Target, the pyruvate formate-lyase-activating enzyme from Bacillota: MQGRLHSIETMGLVDGPGIRTIFFLQGCPLRCAYCHNPDSQNMFSQKHISPEEVLKTASKYKAYYNRTGGGVTFSGGEPLLQGEFLVETLKLLKENGFNTAIDTSGYGDSKYYDDILKYTDVVLLDIKHFDSPGYKALTGKPMNGFYEFASKLDSFKGKVWIRHVMVPGLTDNETAINKLFHEIAPLAHIIEKIEVLPYHKMGLEKYEKLGMTYTMADVEEMNEDKAKYYENLLNSMLLEEKEEVLARKNII

Starting design, an 87-residue minibinder: MKELTKKELEKFKELAKKIVKNEDTKEEWEEFTDAFIQYVAQAIELYGDKFTKKELSKKLEKVVMQLSGIKDEGFVKYMVLKALKLL

Here is the predicted structure of the unmutated complex.
């Protein structure tokens, strides 16, 4: 079957380990106030791609993956909205020896989650906020979708990278950081790292071209050093949580 | 989880209805999540010697869904996992 495609990045460096080919899929259920890619939100696309075409494209760059520990990442709007295509394509890639990753906010059709995760090596999981009312204010959806997907990760055999976009006045303080960490703590055993991405206004020109209102025009960009400070704090908390889990396994 | 007072159970159900409808405030969200933690703590105190944490988590998931009327299994499962992490 075919997937709805937005674009392809053939030498991505920031969407998973190593050098990766990134397939940006079209459509997203969220309307995040800081969305950098509002053109990927629409469920309609004139571009389509088959699992076999994904494999053919990825195969061109296999040597780069092998040298860097890279592979294929599915991102875009929300790849979990195309669960049947995603399962078929991830399976085909794994059968052909590729490392697979998905970049997701956890908002999709839960029918496919077990099969998606079976064929996924790395999940890049974006946590938008630490409580459901704040999550809804930011994204237009309640946090339930995130929780449903996160609940499937409890038994996931791969690795998770946590991502959080930090907006000044929302999560740039210790109280908010503690709450964010509490939300991901059940997954600590599979979290490889936490990335805090400072809010930037890079998507503004896309909003203007689409005739859309950018509701965060008056919000300052996030200070990069402050975002890095809280990233380091979160990763320190992760290390402590992992040490506690190992201590509790004293049953062995 | 049999030992919630009648009043406490009614409050929990009331909060759960608001959360399902996405009508909860931050204070109501916190009150609901605090009630989850209290319920899990009571279950550990009463049954912690009889069940593994995994077994207890499954039992709590079923009971909370019944008491709250929340039908989203993933939501309830993850809320229970978070509460168990604190305790």
């Amino acid at each position: 079957m075919q997937g709805r495609l937005h674009s392809i990045e053939t030498m991505g460096l920031v969407d998973g380990p190593g050098i990766r080919t990134i397939f940006f899929l079209q459509g997203c259920p969220l309307r995040c106030a800081y969305c950098h890619n509002p053109d990927s939100q629409n469920m309609f696309s004139q571009k389509h791609i088959s699992p076999e075409e994904v494999l053919k494209t990825a195969s061109k760059y296999k040597a780069y993956y092998n040298r860097t520990g890279g592979g294929v990442t599915f991102s875009g709007g929300e790849p979990l909205l195309q669960g049947e295509f995603l399962v078929e394509t991830l399976k085909l890639l794994k059968e052909n020896g590729f490392n697979t990753a998905i970049d997701t906010s956890g908002y999709g059709d839960s029918k496919y989650y077990d099969d998606i995760l079976k064929y996924t090596d790395v999940v890049l999981l974006d946590i938008k906020h630490f409580d459901s009312p704040g999550y809804k204010a930011l994204t237009g959806k309640p946090m339930n979708g995130f929780y449903e997907f996160a609940s499937k990760l409890d038994s996931f055999k791969g690795k998770v990278w946590i991502r959080h976009v930090m907006v000044p006045g929302l999560t740039d303080n210790e109280t908010a950081i503690n709450k964010l960490f509490h939300e991901i703590a059940p997954l600590a055993h599979i979290i490889e790292k936490i990335e805090v991405l400072p809010y930037h206004k890079m998507g503004l020109e896309k909003y203007e071209k689409l005739g859309m209102t950018y509701t965060m025009a008056d919000v300052e960009e996030m200070n990069e050093d402050k975002a890095k400070y809280y990233e380091n704090l979160l990763n320190s908390m992760l290390l402590e949580e992992k040490e506690e889990v190992l201590a509790r396994k004293n049953i062995i | 989880m049999k030992e919630l007072t009648k009043k406490e159970l009614e409050k929990f159900k009331e909060l759960a209805k608001k959360i399902v409808k996405n009508e909860d405030t931050k204070e109501e969200w916190e009150e609901f999540t605090d009630a989850f933690i209290q319920y899990v703590a009571q279950a550990i105190e009463l049954y912690g010697d009889k069940f593994t944490k995994k077994e207890l988590s499954k039992k709590l998931e079923k009971v909370v869904m019944q008491l709250s009327g929340i039908k989203d299994e993933g939501f309830v499962k993850y809320m229970v996992l978070k509460a168990l992490k604190l305790l």

The site was a mostly helical surface of the target. Binder helix 4 laid F75, Y78 and L81 across a patch that included target Y147, S151 and P186, while its K82 and K85 formed salt bridges with target E183 and E241. From binder helix 2, W29 rested on target D131, S132, P133 and Y147, and E30 paired with target K179. In the preceding loop, N22 reached target K136 and P142. Throughout, residues numbered up to 87 are the binder's, and higher numbers are the target's.

All structures and shifts in binding described here were computed from modelled complexes, and none was measured.

## Step 1: N22W/A35L/K85R

N22W/A35L/K85R was predicted to boost binding and became the parent sequence. W22 kept the backbone hydrogen bond to target K136 and spread its large ring over S132, P142, M143 and N144, while binder D24 gained a hydrogen bond to S132. R85 lost the lysine's salt bridge to target E241, and L35 made no lasting contact. The wider packing of W22 was the likeliest benefit, although it was not tested alone.

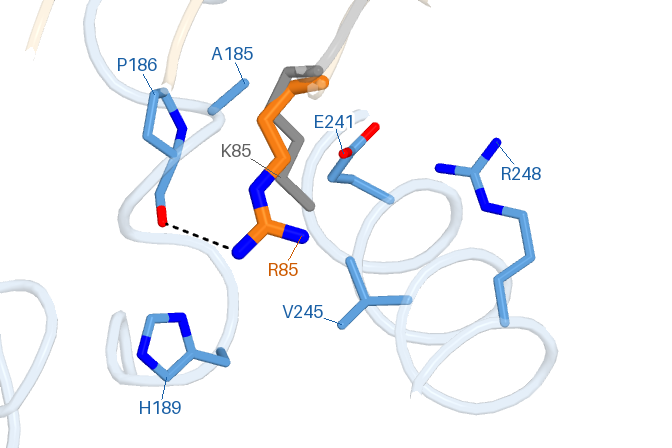
K85R near target A185, P186 and E241, with the old side chain in gray, the new one in orange and target residues in blue. These views use one predicted model apiece and draw its polar contacts as dashes; only those that persist from model to model count as bonds in the text.

## Step 2: G74S

G74S left predicted binding about the same and was not kept. Where glycine had only grazed the target, serine rested against E148 and hydrogen-bonded to S151. Binder K77 and Y78 lost their packing against S151, however, which may have cancelled the gain.

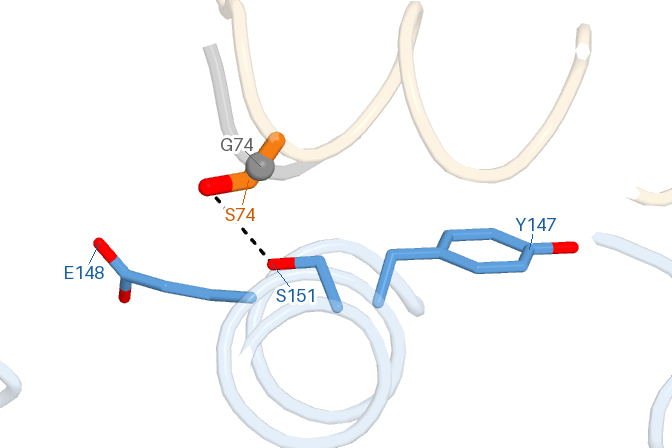
G74S beside target Y147, E148 and S151.

## Step 3: T25V/W29L/V76I

T25V/W29L/V76I was predicted to diminish binding greatly and was discarded. The variant could not be placed reliably on the target. T25 and V76 had made little or no contact, so suspicion fell on W29L: leucine probably could not cover the surface from target D131 to Y147 as the broad indole had.

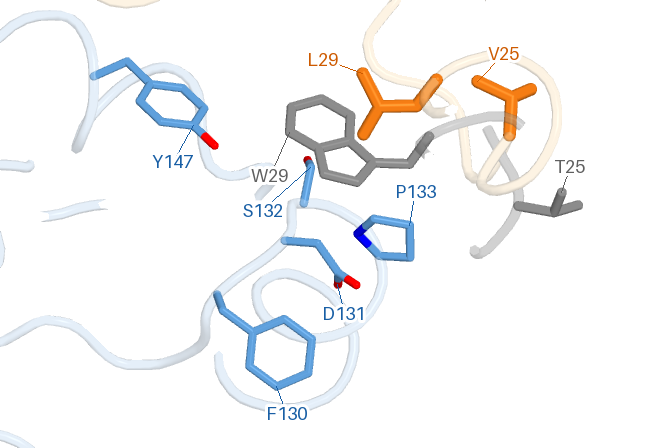
W29L and T25V near target D131, S132, P133 and Y147.

## Step 4: E30D/R85K/L86Y

With E30D/R85K/L86Y, predicted binding hardly moved, and the parent sequence stood. The shorter D30 lost the salt bridge to target K179 and lay near the like charge of D131. K85 regained a bridge to target E241, and Y86 met H182 as leucine had. One ion pair may have compensated for the other.

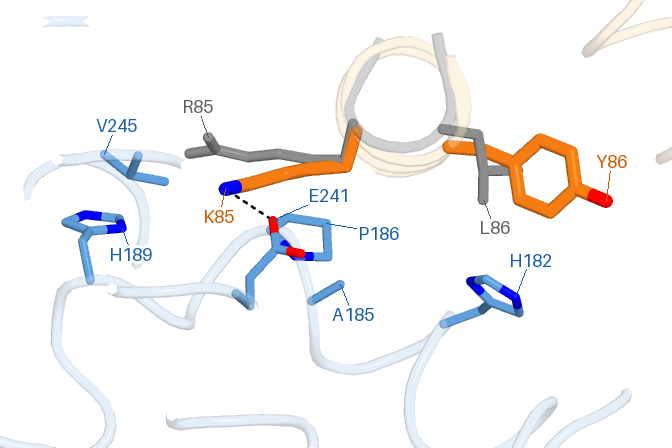
R85K and L86Y near target H182, A185, P186 and E241.

## Step 5: F75K

The single change F75K was predicted to diminish binding sharply and was rejected. No dependable model of the complex emerged. F75 had lain against target Y147, and a flexible, charged lysine was presumably a poor partner for that aromatic ring.

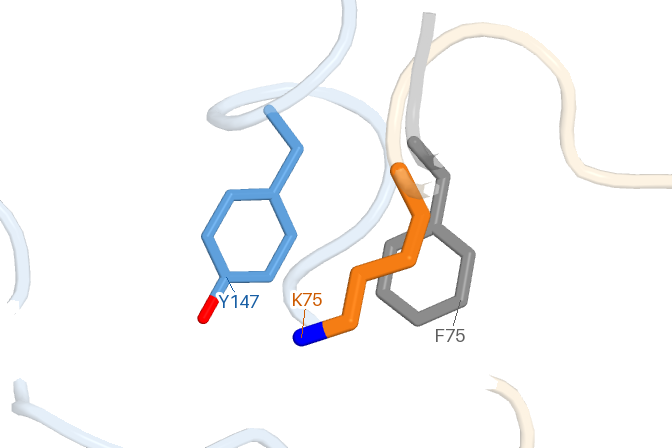
F75K beside target Y147.

## Step 6: F51H/R85F/L86T

F51H/R85F/L86T made no appreciable difference to predicted binding and was not adopted. F85 lay against target A185 and E241, T86 replaced packing with a hydrogen bond to target H182, and position 51 stayed out of contact. This end of helix 4 appeared to accept varied chemistry.

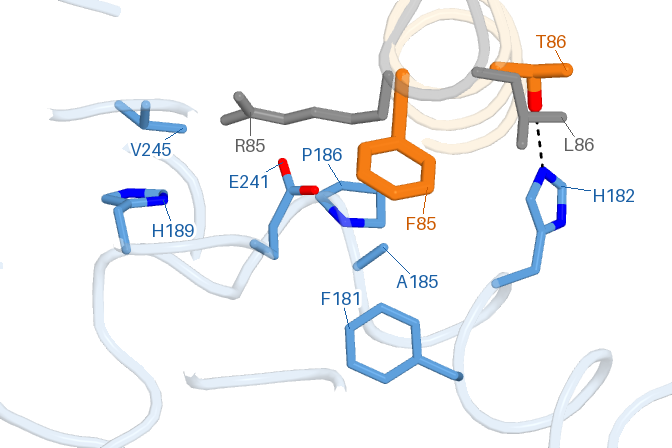
R85F and L86T near target H182, A185 and E241.

## Step 7: W22A/K53I/Y78F

W22A/K53I/Y78F was predicted to diminish binding and was set aside. Alanine gave up much of the tryptophan's packing and the hydrogen bond to target K136. F78 kept most of the ring contacts but, lacking a hydroxyl, lost the bond to the backbone of target E183. These losses apparently outweighed any relief from removing K53's positive charge near target R248.

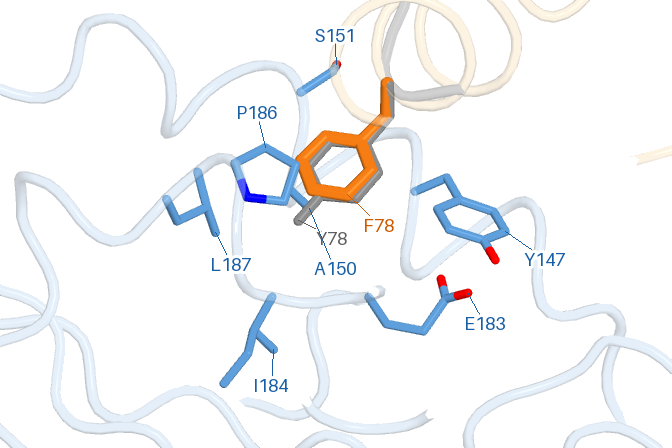
Y78F among target Y147, A150, E183, P186 and L187.

## Step 8: F12Y/D24K/W29L

A steep fall in predicted binding followed F12Y/D24K/W29L, so the parent sequence remained. The binder's placement was uncertain. F12 had been outside the interface, but D24 had hydrogen-bonded to target S132, against which W29 also packed. The result again implicated W29L, without clearing D24K.

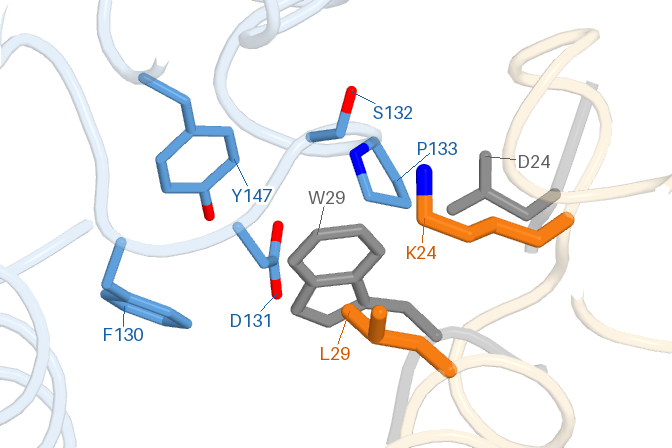
W29L and D24K near target D131, S132, P133 and Y147.

## Step 9: T52D/F75K/K77E

T52D/F75K/K77E was predicted to diminish binding severely and was dropped. It gave no trustworthy bound structure. F75K alone had done likewise, so little could be learned about T52D, outside the interface, or about reversing the charge of K77, which had bonded to the backbone of target S151.

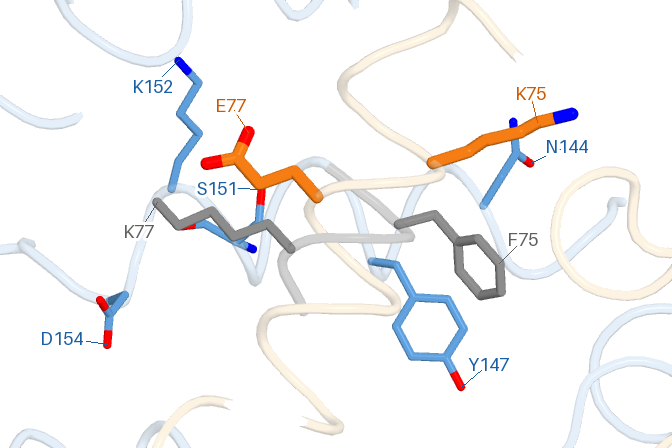
K77E and F75K, laid onto the earlier design's pose, near target Y147, S151 and D154.

## Step 10: S68T

S68T was predicted to boost binding and joined the parent sequence. Neither residue at this helix 3 position made sustained contact with the target, so the contacts did not explain the gain.

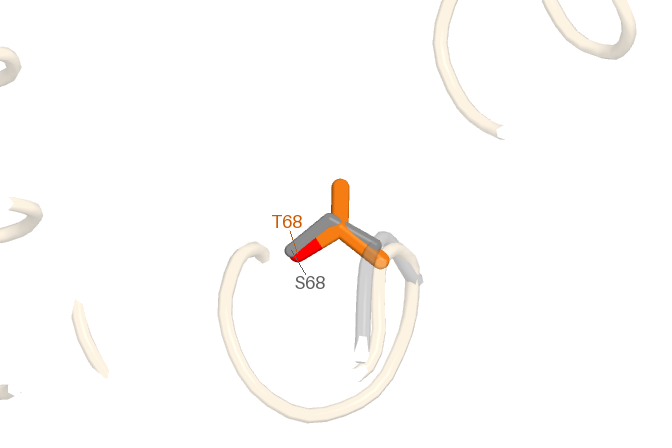
S68T, with no target residue close enough to be drawn.

## Step 11: W22N/T68S/R85K

The reversions W22N/T68S/R85K were predicted to diminish binding greatly and were not retained. N22 kept the backbone bond to target K136 but packed only against P142, and binder D24 lost its bond to target S132. Position 85 seemed less important, since R85 now bridged to target E241 in the parent sequence and K85 did the same. Losing W22 and T68 probably accounted for most of the decline.

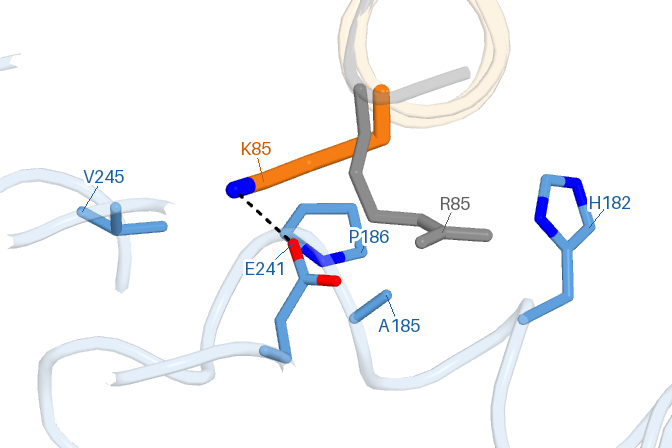
R85K near target A185, P186 and E241.

## Step 12: T5N/W29L/R85Y

T5N/W29L/R85Y strongly diminished predicted binding and was discarded. L29 only brushed target D131, S132 and P133, and binder W22 and D24 lost their hydrogen bonds to the target, suggesting that W29 helped seat the neighbouring loop. Y85 exchanged the salt bridge to target E241 for a hydrogen bond, which may have added to the cost. Position 5 remained outside the interface.

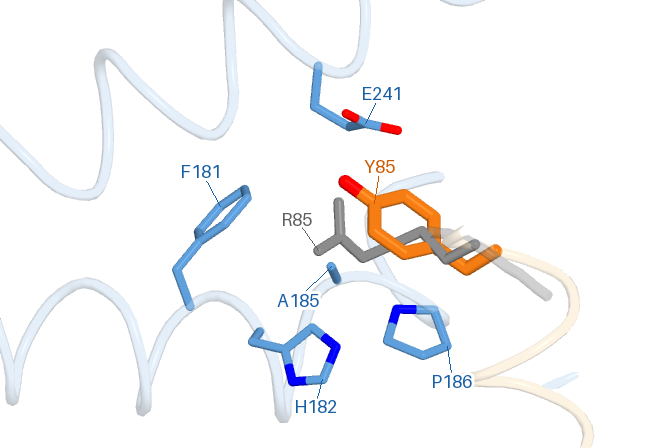
R85Y near target A185, P186 and E241.

## Step 13: A41G/S57K/G74S

A41G/S57K/G74S was predicted to boost binding, and all three changes were carried forward. S74 rested against target E148, K57 just reached target D154, and G41 had no lasting contact. Because G74S alone had been neutral in an earlier parent sequence, the gain may have required the other changes. Attraction between K57 and D154 was one possibility, but the contacts did not settle it.

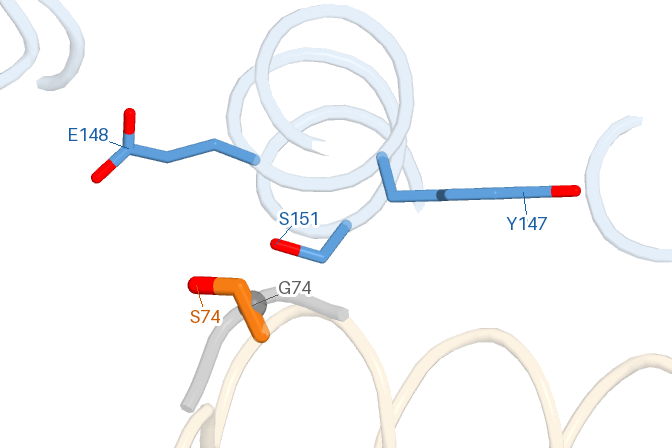
G74S near target Y147, E148 and S151.

## Step 14: W22Y/D24T/Y78I

Predicted binding dropped heavily with W22Y/D24T/Y78I, which was rejected. No reliable complex was obtained. Branched isoleucine could offer neither Y78's flat ring, lodged among target Y147, P186 and L187, nor its hydroxyl. The loop's contacts around target S132 may also have suffered, so no single change could be blamed.

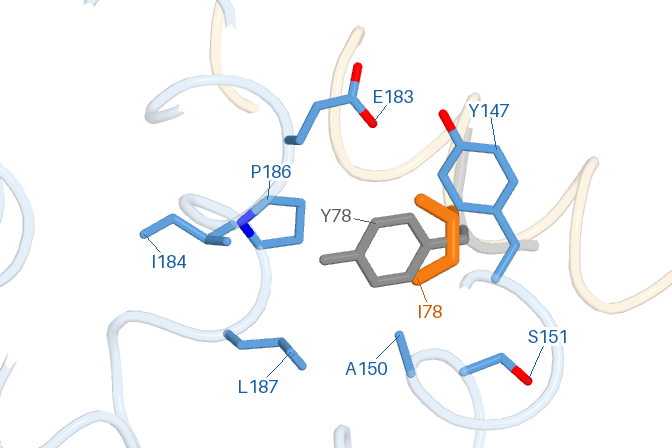
Y78I among target Y147, A150, E183, P186 and L187.

## Step 15: S74T/K82R/L87A

S74T/K82R/L87A was predicted to diminish binding sharply, leaving the parent sequence in place. The bound arrangement was unresolved. Threonine's extra methyl group might have crowded target E148, or the bulkier arginine might not have fitted where K82 paired with target E183. L87 had made no persistent contact.

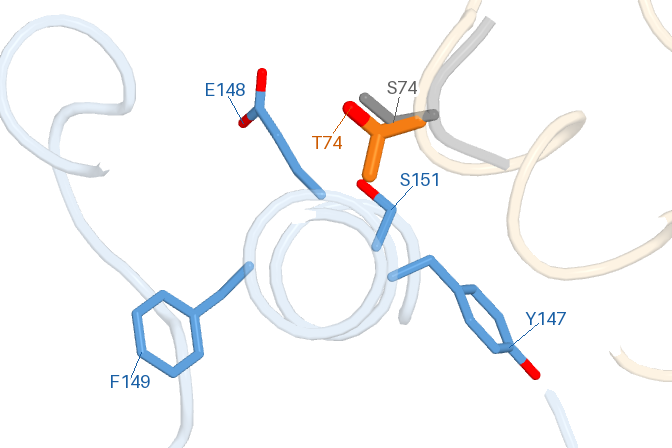
S74T, laid onto the earlier design's pose, near target Y147, E148 and S151.

## Step 16: E30R

On its own, E30R was predicted to diminish binding greatly, and it was not kept. The binder could no longer be positioned with confidence. The change put a positive charge where glutamate had paired with target K179. Since aspartate had been tolerated without that bridge in step 4, albeit alongside other changes, repulsion or bulk probably mattered beyond the lost ion pair.

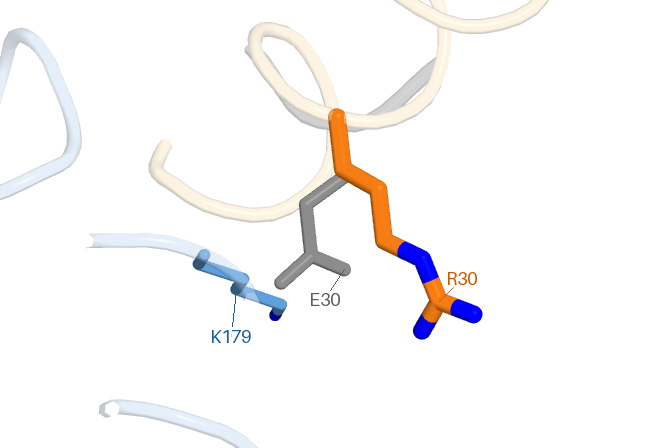
E30R, laid onto the earlier design's pose, beside target K179.

## Step 17: K26F

K26F diminished predicted binding and was set aside. It removed a like charge near target K179, but the ring only skimmed D131, P133 and K179, and binder R85 lost its packing against target P186. A poorly buried hydrophobic group may have been ill suited to this charged edge.

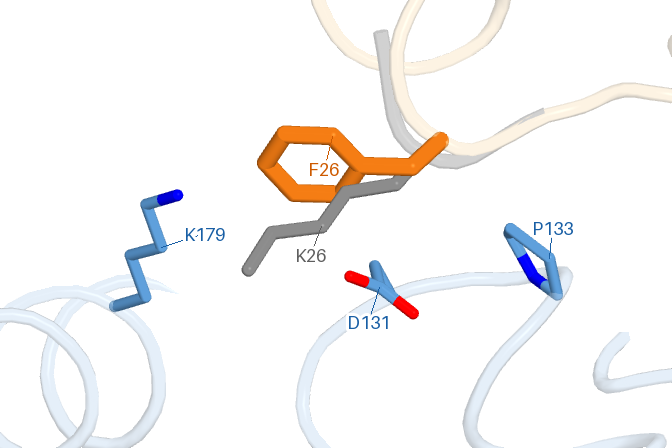
K26F near target D131, P133 and K179.

## Step 18: K77T/R85H/L87I

K77T/R85H/L87I was predicted to diminish binding and was not adopted. T77 lost both the packing and the hydrogen bond at target S151, while H85 made a hydrogen bond to target E241 in place of the salt bridge. Position 87 stayed out of contact. Long, basic side chains seemed to serve better at one or both of positions 77 and 85.

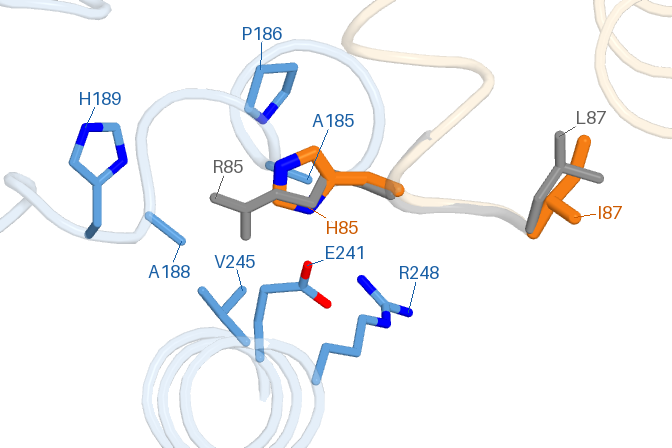
R85H and L87I near target A185, P186 and E241.

## The resulting design

The best design came from step 13 and carried N22W/A35L/A41G/S57K/S68T/G74S/K85R. It was predicted to bind far better than the starting design, and its interface was modelled with confidence.

Final sequence: MKELTKKELEKFKELAKKIVKWEDTKEEWEEFTDLFIQYVGQAIELYGDKFTKKELKKKLEKVVMQLTGIKDESFVKYMVLKALRLL

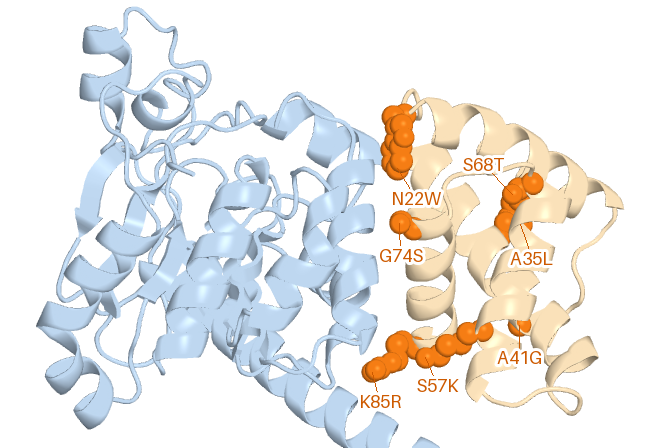
The whole final complex, with the target in pale blue, the binder in pale orange and side chains that differ from the start as orange spheres.

The predictions favored a binder that gathered aromatic side chains around target Y147: tryptophans at 22 and 29, phenylalanine at 75, and tyrosine at 78, whose hydroxyl could reach the backbone of target E183. Around this core they favored matched polar partners, with binder D24 at target S132, E30 at K179, K77 at S151 and K82 at E183. Positions 85 and 86 were more permissive, although a long, basic residue at 85 suited target E241. Threonine at 68 helped without any evident contact.

The clearest changes to avoid, each tested alone, were lysine at 75, arginine at 30 and, less severely, phenylalanine at 26. Combined changes also argued against shrinking the aromatic residues at 22, 29 and 78 and, more tentatively, against anything larger than serine at 74.